Antibody substitutions against an AMMECR1 domain-containing protein

The surface covered by this antibody Fv included a helix with charged and hydrophobic side chains, a proline-rich loop, and several strands with their connecting loops. It belongs to an AMMECR1 domain-containing protein from Candidatus Marsarchaeota group 2. Nothing here was measured; every structure and effect was predicted.

Target sequence: MGIELARYAKRKVASALGQRVDATPIIVEGRSVDGAFVTITIENNLRGCMGYVGVRQPLLKAVERAAMAAAFEDPRFPPLRSGELPLSVFEVTLLGPLRPLASRAPQELAASIQLGVHGLLVRRMGFSGLLLPQVAVEYGWGASEFLSQTCLKAGLPEDCWCQPDTEVYLFEGKWFSESG

Starting design: VH: EVQLVESGGGLVQPGGSLRLSCAASGFIFRIYAMNWVRQAPGKGLEWVGEIETKYSGGTTHYAESVKGRFTISRDDSKNSLYLQMNSLKTEDTAVYYCARIYRLGMGVWINSGLKEPWGQGTTVTVSS VL: DIVMTQTPLSLSVTPGQPASISCKSSQSLKNPLGINWLNWVLQKPGQSPQRLIYEAKYRDSGVPDRFSGSGSGTDFTLKISRVEAEDVGVYYCMQTFDPPTFGQGTKLEIK

A model of the two together, with the target as the first chain:
């Protein structure tokens, strides 16, 4: 099931690049999610990571939209090219509900985060950034660094999460790579 | 500097056609939905339509007053937005603005706090 | 379509006095994250429209702090704490929850 979603994401991008794709159906039968992200890597380097969160939507639609955004609408990268696709590895992350953190004290915010379980969304004055749960573990970050890096992802100062008008949300996720 | 510049306005007879262009610069055009808004002489602003990004489906949406007569398109390679207006009526007389408007559903990475430019407008007069 | 209703449609204010403009939507503009998808737009005489306020409450860069936005769901208010001559123009609320729609506009004049 999970590997099939990552392959589905890659097939949608391949189709958008004008390639012929196998139309083998994926049976998910009415499943909805609170968000989905697609991460594309080439030689273990990030090539795109985008998604949608905070709106419940059908699973395959959420995955397709995330795949298209990661491949073509990530402002950090030019649109994915046909020649890059065979070198790429797709990973799908399915998100649970966003939970706002009520505490405004920075120490209490940091203490609320379970590394490897929680992803973060920070939002301030219409600017937002999101980091997936696996990212903190991959880089060996503590909770404060995870918060700071999420602020930087939003284009905000690294300490913006200490400000009382910054919104911080936790979410949980499950992720699946096409390479297992 | 973020800029939007409309062109192609003019005088046209009822039933005629006209094509407006909007040249964008100073931002990554392909990742934003784009909009047309018009203002009839002495009247308020009226949204005309939008076009989503190519990879969000490229879907267009129109106000009922123009549906079936107007077509919005974009060319991301030229950073350009277009409005094809057919079967023009006298009530289509207006200044037409292109605008980058962020709305719900336009993607997580597009920030509502970014400036939303409007062009200077181009005037369409539909008169016999 | 979401209908936006502004009151008043015209305001005449003595310089230095406050002004208040109401905007009501035909349905809630609040998304599941609690974000209100409502902008305030000003068109000064002879100029193109420009956004003043986004997400009901945030000022765009360069907008004086005498402007404030408030409200949630279906009811929104723009306030100017001390009206100045440069504030003359037509103020529109615009929803961005769906494809955009505008209120009728409120013309602000100086007495």
């Amino acid at each position: 099931m999970g590997i099939e979603l990552a392959r589905y994401a890659k097939r949608k991008v391949a189709s958008a690049l004008g390639q012929r794709v196998d139309a083998t159906p994926i049976i998910v039968e009415g499943r909805s999610v609170d968000g989905a992200f697609v991460t594309i890597t080439i030689e273990n380097n990030l090539r795109g990571c985008m998604g949608y969160v905070g709106v419940r939507q059908p699973l395959l639609k959420a995955v397709e939209r995330a795949a298209m955004a990661a491949a073509f609408e990530d402002p950090r990268f030019p649109p994915l090219r046909s020649g890059e696709l065979p070198l790429s590895v797709f990973e799908v992350t399915l998100l649970g509900p966003l939970r706002p953190l009520a505490s405004r004290a920075p120490q209490e915010l940091a203490a609320s985060i379970q590394l490897g379980v929680h992803g973060l969304l920070v939002r301030r004055m219409g600017f937002s950034g999101l980091l997936l749960p696996q990212v903190a573990v991959e880089y060996g970050w503590g909770a404060s660094e995870f918060l700071s890096q999420t602020c930087l992802k939003a284009g905000l100062p690294e300490d913006c999460w200490c400000q009382p008008d910054t919104e911080v949300y936790l979410f949980e996720g499950k992720w699946f790579s096409e390479s297992g | 500097e973020v800029q939007l510049v409309e062109s192609g306005g003019g005088l046209v007879q009822p039933g005629g056609s006209l094509r407006l262009s909007c040249a964008a610069s100073g931002f990554i055009f392909r990742i934003y939905a784009m909009n047309w808004v018009r203002q009839a002489p002495g009247k308020g602003l009226e949204w005309v339509g939008e076009i989503e990004t190519k990879y969000s489906g490229g879907t267009t949406h129109y106000a009922e007053s123009v549906k079936g007569r107007f077509t919005i398109s974009r060319d991301d390679s030229k950073n350009s937005l277009y409005l094809q207006m057919n079967s023009l009526k006298t009530e289509d007389t207006a200044v037409y603005y292109c605008a980058r408007i962020y709305r719900l559903g336009m993607g997580v990475w597009i920030n509502s706090g970014l400036k939303e430019p409007w062009g200077q407008g181009t005037t369409v007069t539909v008169s016999s | 379509d979401i209908v936006m209703t502004q009151t008043p449609l015209s305001l005449s204010v003595t310089p230095g006095q406050p002004a208040s403009i109401s905007c009501k939507s035909s349905q809630s503009l609040k998304n599941p994250l609690g974000i209100n998808w409502l902008n305030w737009v000003l068109q000064k005489p002879g100029q193109s429209p420009q956004r003043l306020i986004y997400e009901a409450k945030y000022r765009d860069s360069g907008v004086p702090d005498r402007f404030s936005g408030s409200g949630s769901g279906t009811d929104f208010t723009l306030k100017i704490s001390r009206v100045e001559a440069e504030d003359v123009g037509v103020y529109y609320c615009m929803q961005t929850f769906d494809p955009p729609t505008f209120g009728q506009g409120t013309k602000l004049e100086i007495k």

Numbering runs sequentially along each chain. Each design was made from the parent, meaning the best design up to that point.

1. The first design combined heavy-chain R30K and G113F. The arginine, in CDR-H1, had hydrogen-bonded to the backbone of target F72 and F77 and rested on P79; the glycine, in CDR-H3, had grazed target M125, G126 and F127. Given these substitutions, expected binding was greatly diminished. No reliable pose emerged. Lysine may have failed to bridge both backbone sites, or phenylalanine may have lacked room.

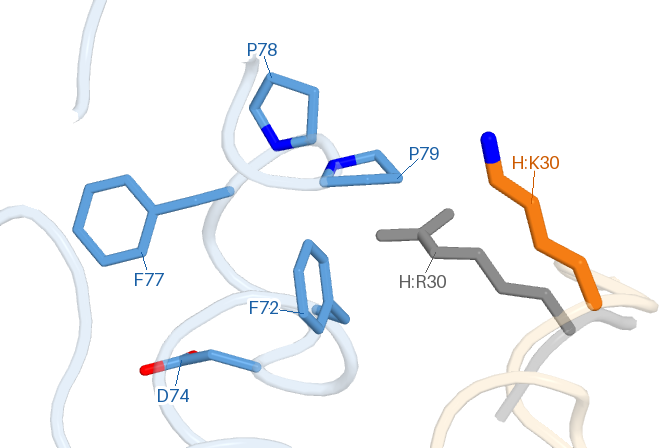
Heavy-chain R30K is laid onto the parent's pose, with the old side chain gray, the new one orange, and target residues including F72, F77 and P79 blue. These views use one predicted model apiece and draw its polar contacts as dashes; the text counts only contacts that most of the models share.

2. Heavy-chain S56Q, V108I and S112Y came next. The first two positions had brushed target Y52 and nearby residues, while the third had shared a backbone hydrogen bond with target G126. Predicted binding deteriorated sharply against the parent. The pose was uncertain, leaving crowding by the tyrosine as one possible cause.

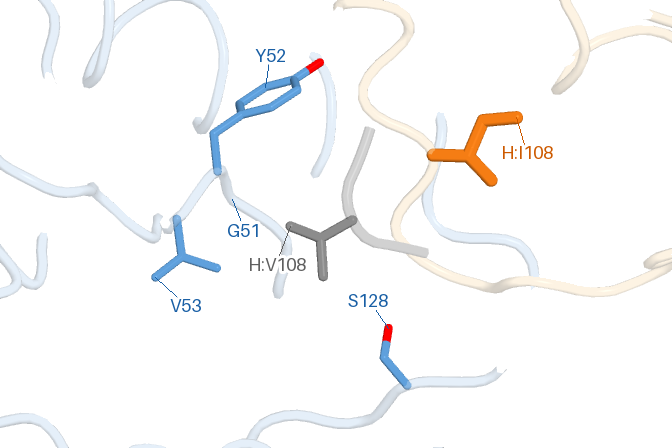
Heavy-chain V108I is laid onto the parent's pose near target G51, Y52, V53 and S128.

3. Heavy-chain Y55F altered a ring lying against target M68, F72 and E73, and light-chain Y54P replaced a framework tyrosine that had touched target M125 and hydrogen-bonded to its backbone. The pair severely impaired modelled binding. No dependable pose explained why, although proline could have distorted the framework beside CDR-L2.

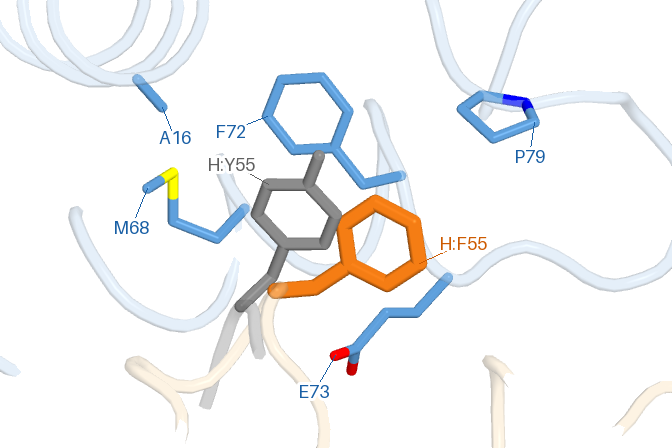
Heavy-chain Y55F is laid onto the parent's pose beside target M68, F72 and E73.

4. Heavy-chain I31E and V108T accompanied light-chain Y54F. The isoleucine had leaned on target E73 and P75, the valine had skimmed target G51 and Y52, and the tyrosine had bonded to target M125. Predicted binding went down steeply. The new contacts were unresolved, but a glutamate beside target E73 would plausibly be repelled.

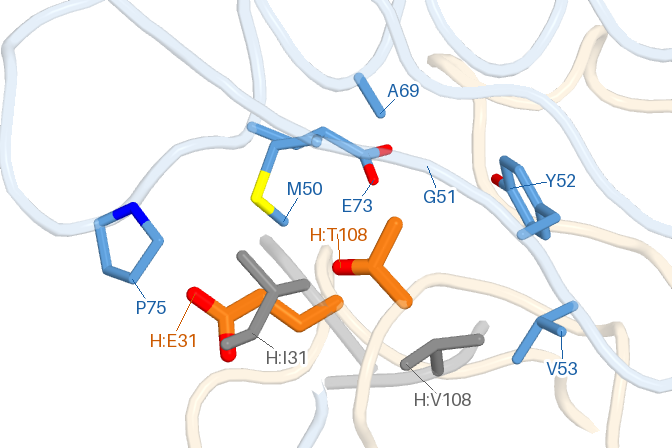
Heavy-chain V108T and I31E appear with target G51, Y52, E73 and P75.

5. Heavy-chain S56Q and L114E changed two marginal contacts, the serine's with target Y52 and E73 and the leucine's with target F127. Grafting them onto the parent greatly improved its predicted grip, and both were carried forward. The glutamine lay against target R65 and hydrogen-bonded to its backbone and to target E73, while the glutamate stayed peripheral. Glutamine's longer reach probably helped, though it was not tested alone. This also suggested that design 2 had suffered from its other substitutions.

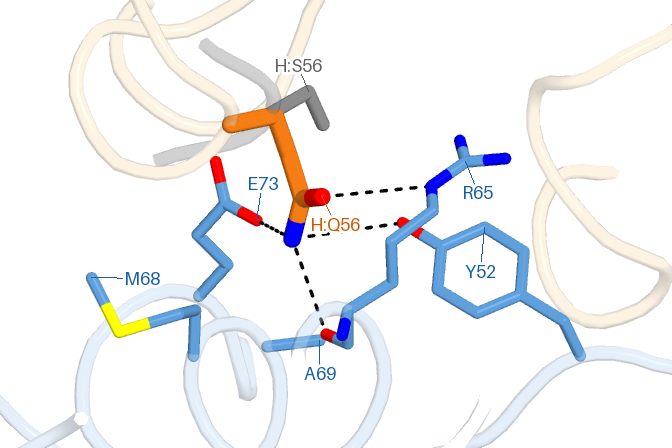
Heavy-chain S56Q is shown with target Y52, R65 and E73.

6. Heavy-chain T53R and Y55M were joined by light-chain P32H. The threonine had hydrogen-bonded to target E73, the tyrosine had covered the helix, and the proline had grazed target G54. With these substitutions, expected binding was diminished. The arginine formed a salt bridge with target E73 but approached the positive target R65, and methionine lost the tyrosine's contact with target E73. These costs may have outweighed new bonds, including histidine's to the target G54 backbone.

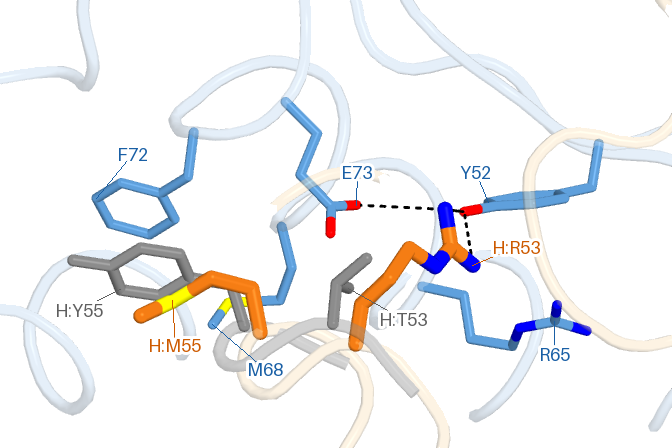
Heavy-chain Y55M and T53R appear with target Y52, R65, M68, F72 and E73.

7. This design carried heavy-chain S112L and G113L with light-chain Y58I. Both heavy-chain residues had hydrogen-bonded to the target G126 backbone, and the tyrosine had rested on target M125. Computed binding fell far below the parent's. No trustworthy pose remained; perhaps two leucines could not fit where the backbones had met so closely.

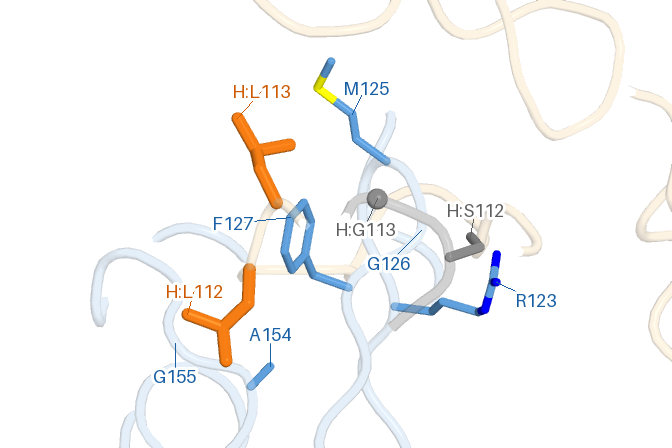
Heavy-chain G113L and S112L are laid onto the parent's pose near target M125, G126 and F127.

8. Heavy-chain G58A changed a residue without lasting target contact, and light-chain P32L replaced the proline near target G54. The pair improved predicted binding and entered the parent. The leucine spread across target D34, G54, V55 and R56, and heavy-chain W109 gained a hydrogen bond to the target S128 backbone. Since alanine still made no stable contact, leucine's wider packing seemed the likelier cause.

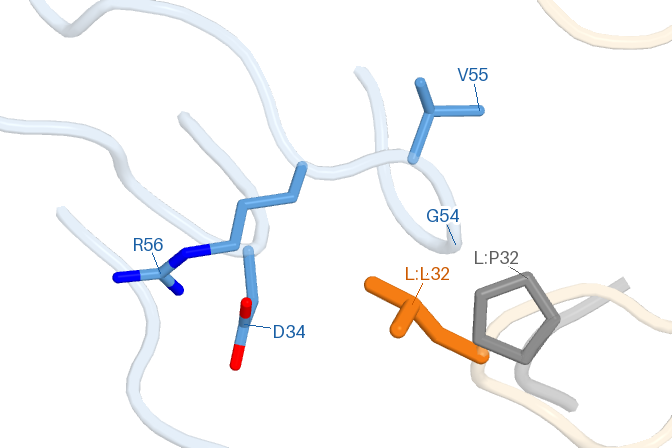
Light-chain P32L is shown with target D34, G54, V55 and R56.

9. Heavy-chain Y55V and L104I replaced residues touching target F72 and V55, respectively. Predicted binding went down. Valine still met the helix and isoleucine kept the leucine's contact, so local packing explained little. The cost may have lain elsewhere, as heavy-chain R30 and W109 lost hydrogen bonds to target F77 and S128.

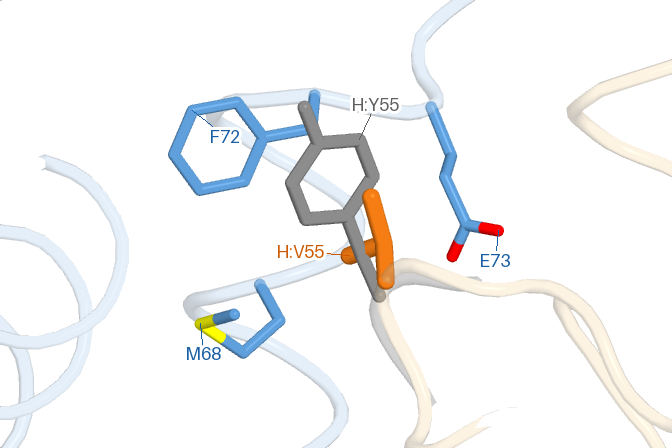
Heavy-chain Y55V appears beside target M68, F72 and E73.

10. Heavy-chain G113S and light-chain Y58T changed the glycine bonded to target G126 and the tyrosine against target M125. Adding them loosened the parent's modelled grip. Serine touched target F127 and threonine still reached target M125, but heavy-chain positions 112 and 113 both lost their backbone pairing with target G126. Glycine probably allowed a loop shape that even a small side chain disturbed.

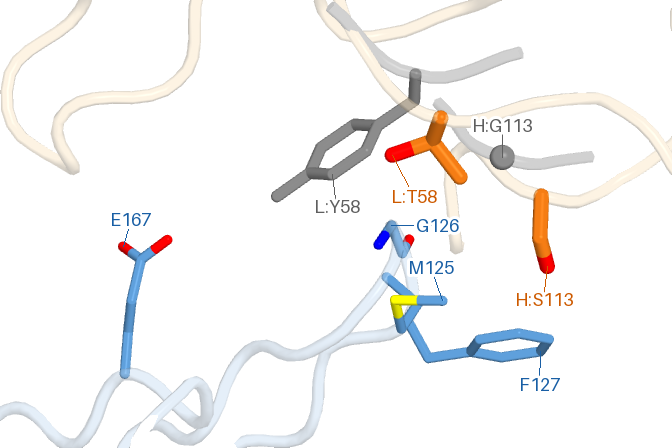
Light-chain Y58T and heavy-chain G113S appear with target M125, G126, F127 and E167.

11. Heavy-chain Q56Y was paired with light-chain L32T. The glutamine had hydrogen-bonded to target Y52, R65 and E73, and the leucine had covered target D34 and G54 through R56. Given this pair, weaker binding was expected. Tyrosine lost the bond to target E73, and threonine, although hydrogen-bonded, reached only target G54. Either loss could have mattered.

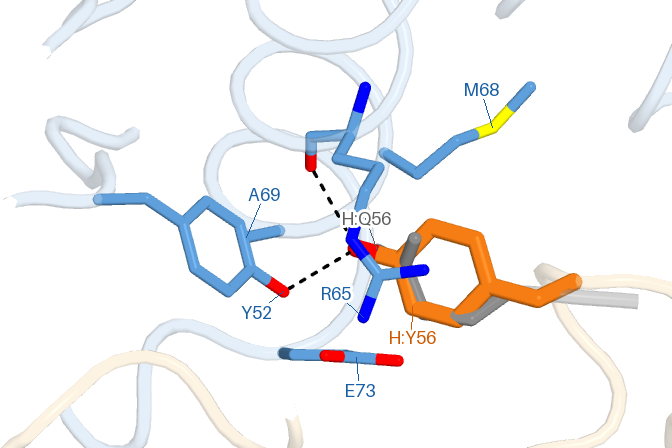
Heavy-chain Q56Y is shown with target Y52, R65, M68 and E73.

12. Heavy-chain T53Y, L104Y and G113L replaced residues that had contacted target E73, V55 and G126, respectively. Predicted binding deteriorated greatly. Without a reliable pose the cause stayed open, though all three added bulk, and every earlier design lacking this glycine had also fared poorly.

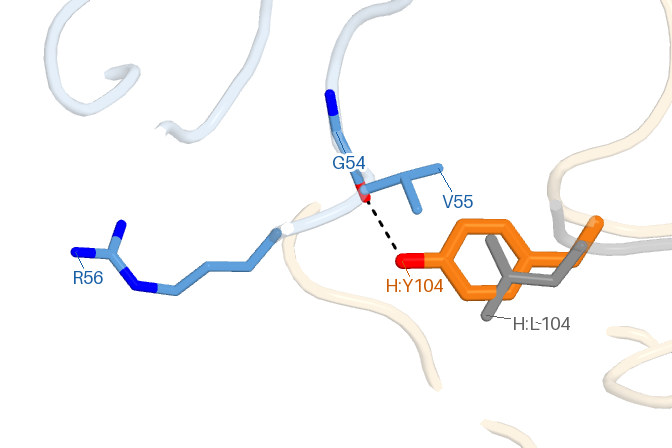
Heavy-chain L104Y appears with target G54, V55 and R56.

13. Heavy-chain A33Y and I110Y came with light-chain Y54L. The alanine had made no lasting contact, the isoleucine's backbone had bonded to target S128, and the tyrosine had bonded to target M125. The combination improved predicted binding and became the parent. The new residues scarcely touched the target, and some contacts vanished, including that between heavy-chain Q56 and target E73. However, light-chain K57 gained a salt bridge with target E167, and heavy-chain W109 reached target P75. The benefit may have been indirect; the contacts did not clearly explain it.

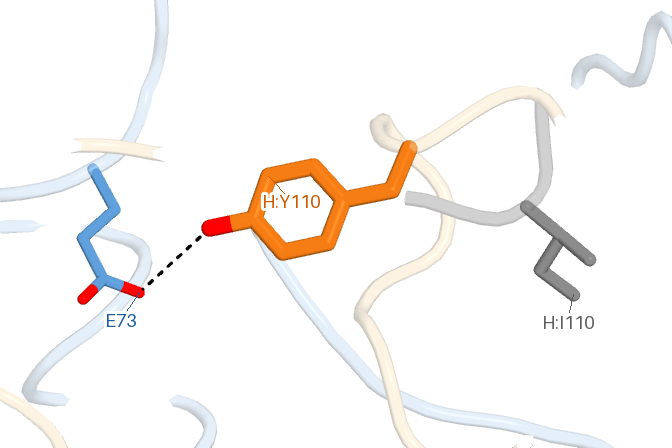
Heavy-chain I110Y is shown with target E73, with the earlier binder laid onto this design's pose.

14. Heavy-chain Y55V and Q56V replaced the tyrosine against target M68 and F72 and the glutamine bonded to target Y52 and R65. Computed binding dropped steeply. The first valine still touched the helix, but the second made no stable contact. Since Y55V had accompanied a milder loss in design 9, on an earlier parent, removing the glutamine probably added to the damage.

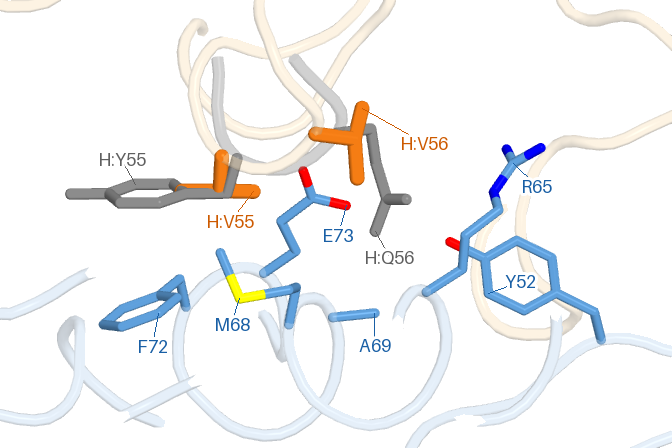
Heavy-chain Y55V and Q56V appear with target Y52, R65, M68, F72 and E73.

15. Heavy-chain I28V and T53I changed the isoleucine resting on target P75 and the threonine bonded to target E73. Grafting them onto the parent greatly loosened its predicted grip. Valine hardly reached target P75, and the new isoleucine touched target E73 without a hydrogen bond. Covering a carboxylate while removing its partner is generally costly and may have contributed.

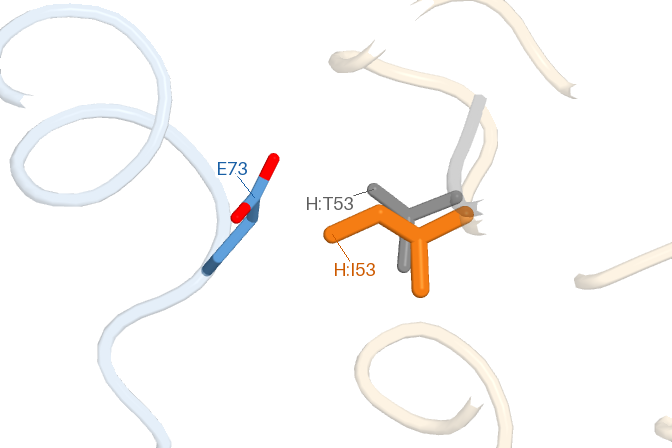
Heavy-chain T53I is shown beside target E73.

16. Heavy-chain G107P and V108F were combined with light-chain N31D. The valine had touched target F37 and paired with the target G51 backbone; the glycine had grazed target G51 and Y52, and the asparagine target G54. Expected binding was essentially unaltered, so the parent stayed. Proline met target Y52 and A69, aspartate met target G54, and phenylalanine extended to target V53, L121 and L130. Why the extra packing brought no gain was unclear.

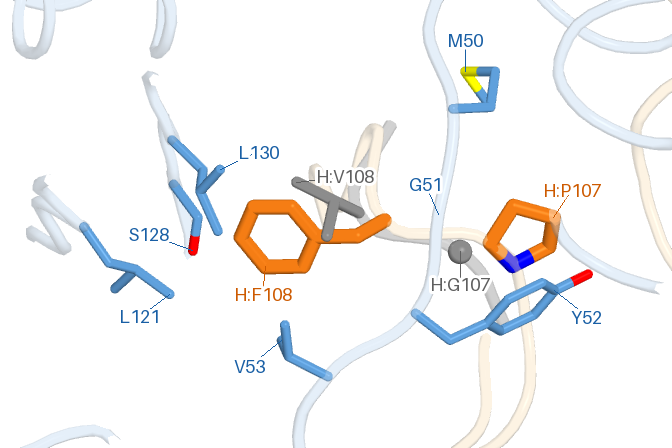
Heavy-chain V108F and G107P appear with target G51, Y52, V53, L121 and L130.

Design 13 was the best overall, with predicted binding far better than that of the start. It carried heavy-chain A33Y, S56Q, G58A, I110Y and L114E, and light-chain P32L and Y54L.

Final design: VH: EVQLVESGGGLVQPGGSLRLSCAASGFIFRIYYMNWVRQAPGKGLEWVGEIETKYQGATTHYAESVKGRFTISRDDSKNSLYLQMNSLKTEDTAVYYCARIYRLGMGVWYNSGEKEPWGQGTTVTVSS VL: DIVMTQTPLSLSVTPGQPASISCKSSQSLKNLLGINWLNWVLQKPGQSPQRLILEAKYRDSGVPDRFSGSGSGTDFTLKISRVEAEDVGVYYCMQTFDPPTFGQGTKLEIK

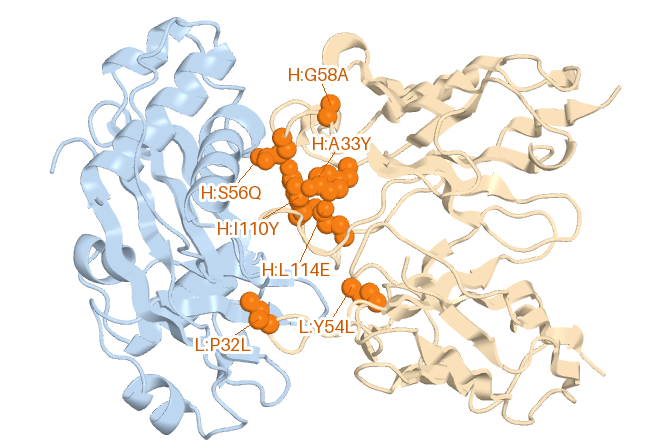
The whole final complex shows the target in pale blue, the binder in pale orange, and side chains differing from the start as orange spheres.

Because substitutions always came in groups, the preferences of single positions remained inferences. Along the target helix, the predictions favored neutral hydrogen-bonding side chains: a small hydroxyl at heavy-chain T53 for target E73, and a long amide at heavy-chain Q56 for target Y52 and R65. Beside them, heavy-chain Y55 laid its ring over target M68 and F72. The proline-rich loop suited hydrophobic heavy-chain I28 and I31, with heavy-chain R30 bonding to its backbone.

In CDR-H3, the favored designs kept heavy-chain S112 and G113 small and paired with target G126, while heavy-chain L104, V108 and W109 supplied hydrophobic packing and heavy-chain N111 bonded to target S128. They also placed light-chain L32 across target G54 through R56, light-chain L33 on target L98 and Y169, and light-chain Y58 on target M125. Light-chain E55 and K57 complemented the charges of target R123 and E167.

Heavy-chain position 108 tolerated phenylalanine, and light-chain position 54 did not need its tyrosine. The predictions argued against bulk at heavy-chain positions 112 and 113, like charges near target R65 or E73, proline at light-chain position 54, and replacing heavy-chain T53, Y55 or Q56.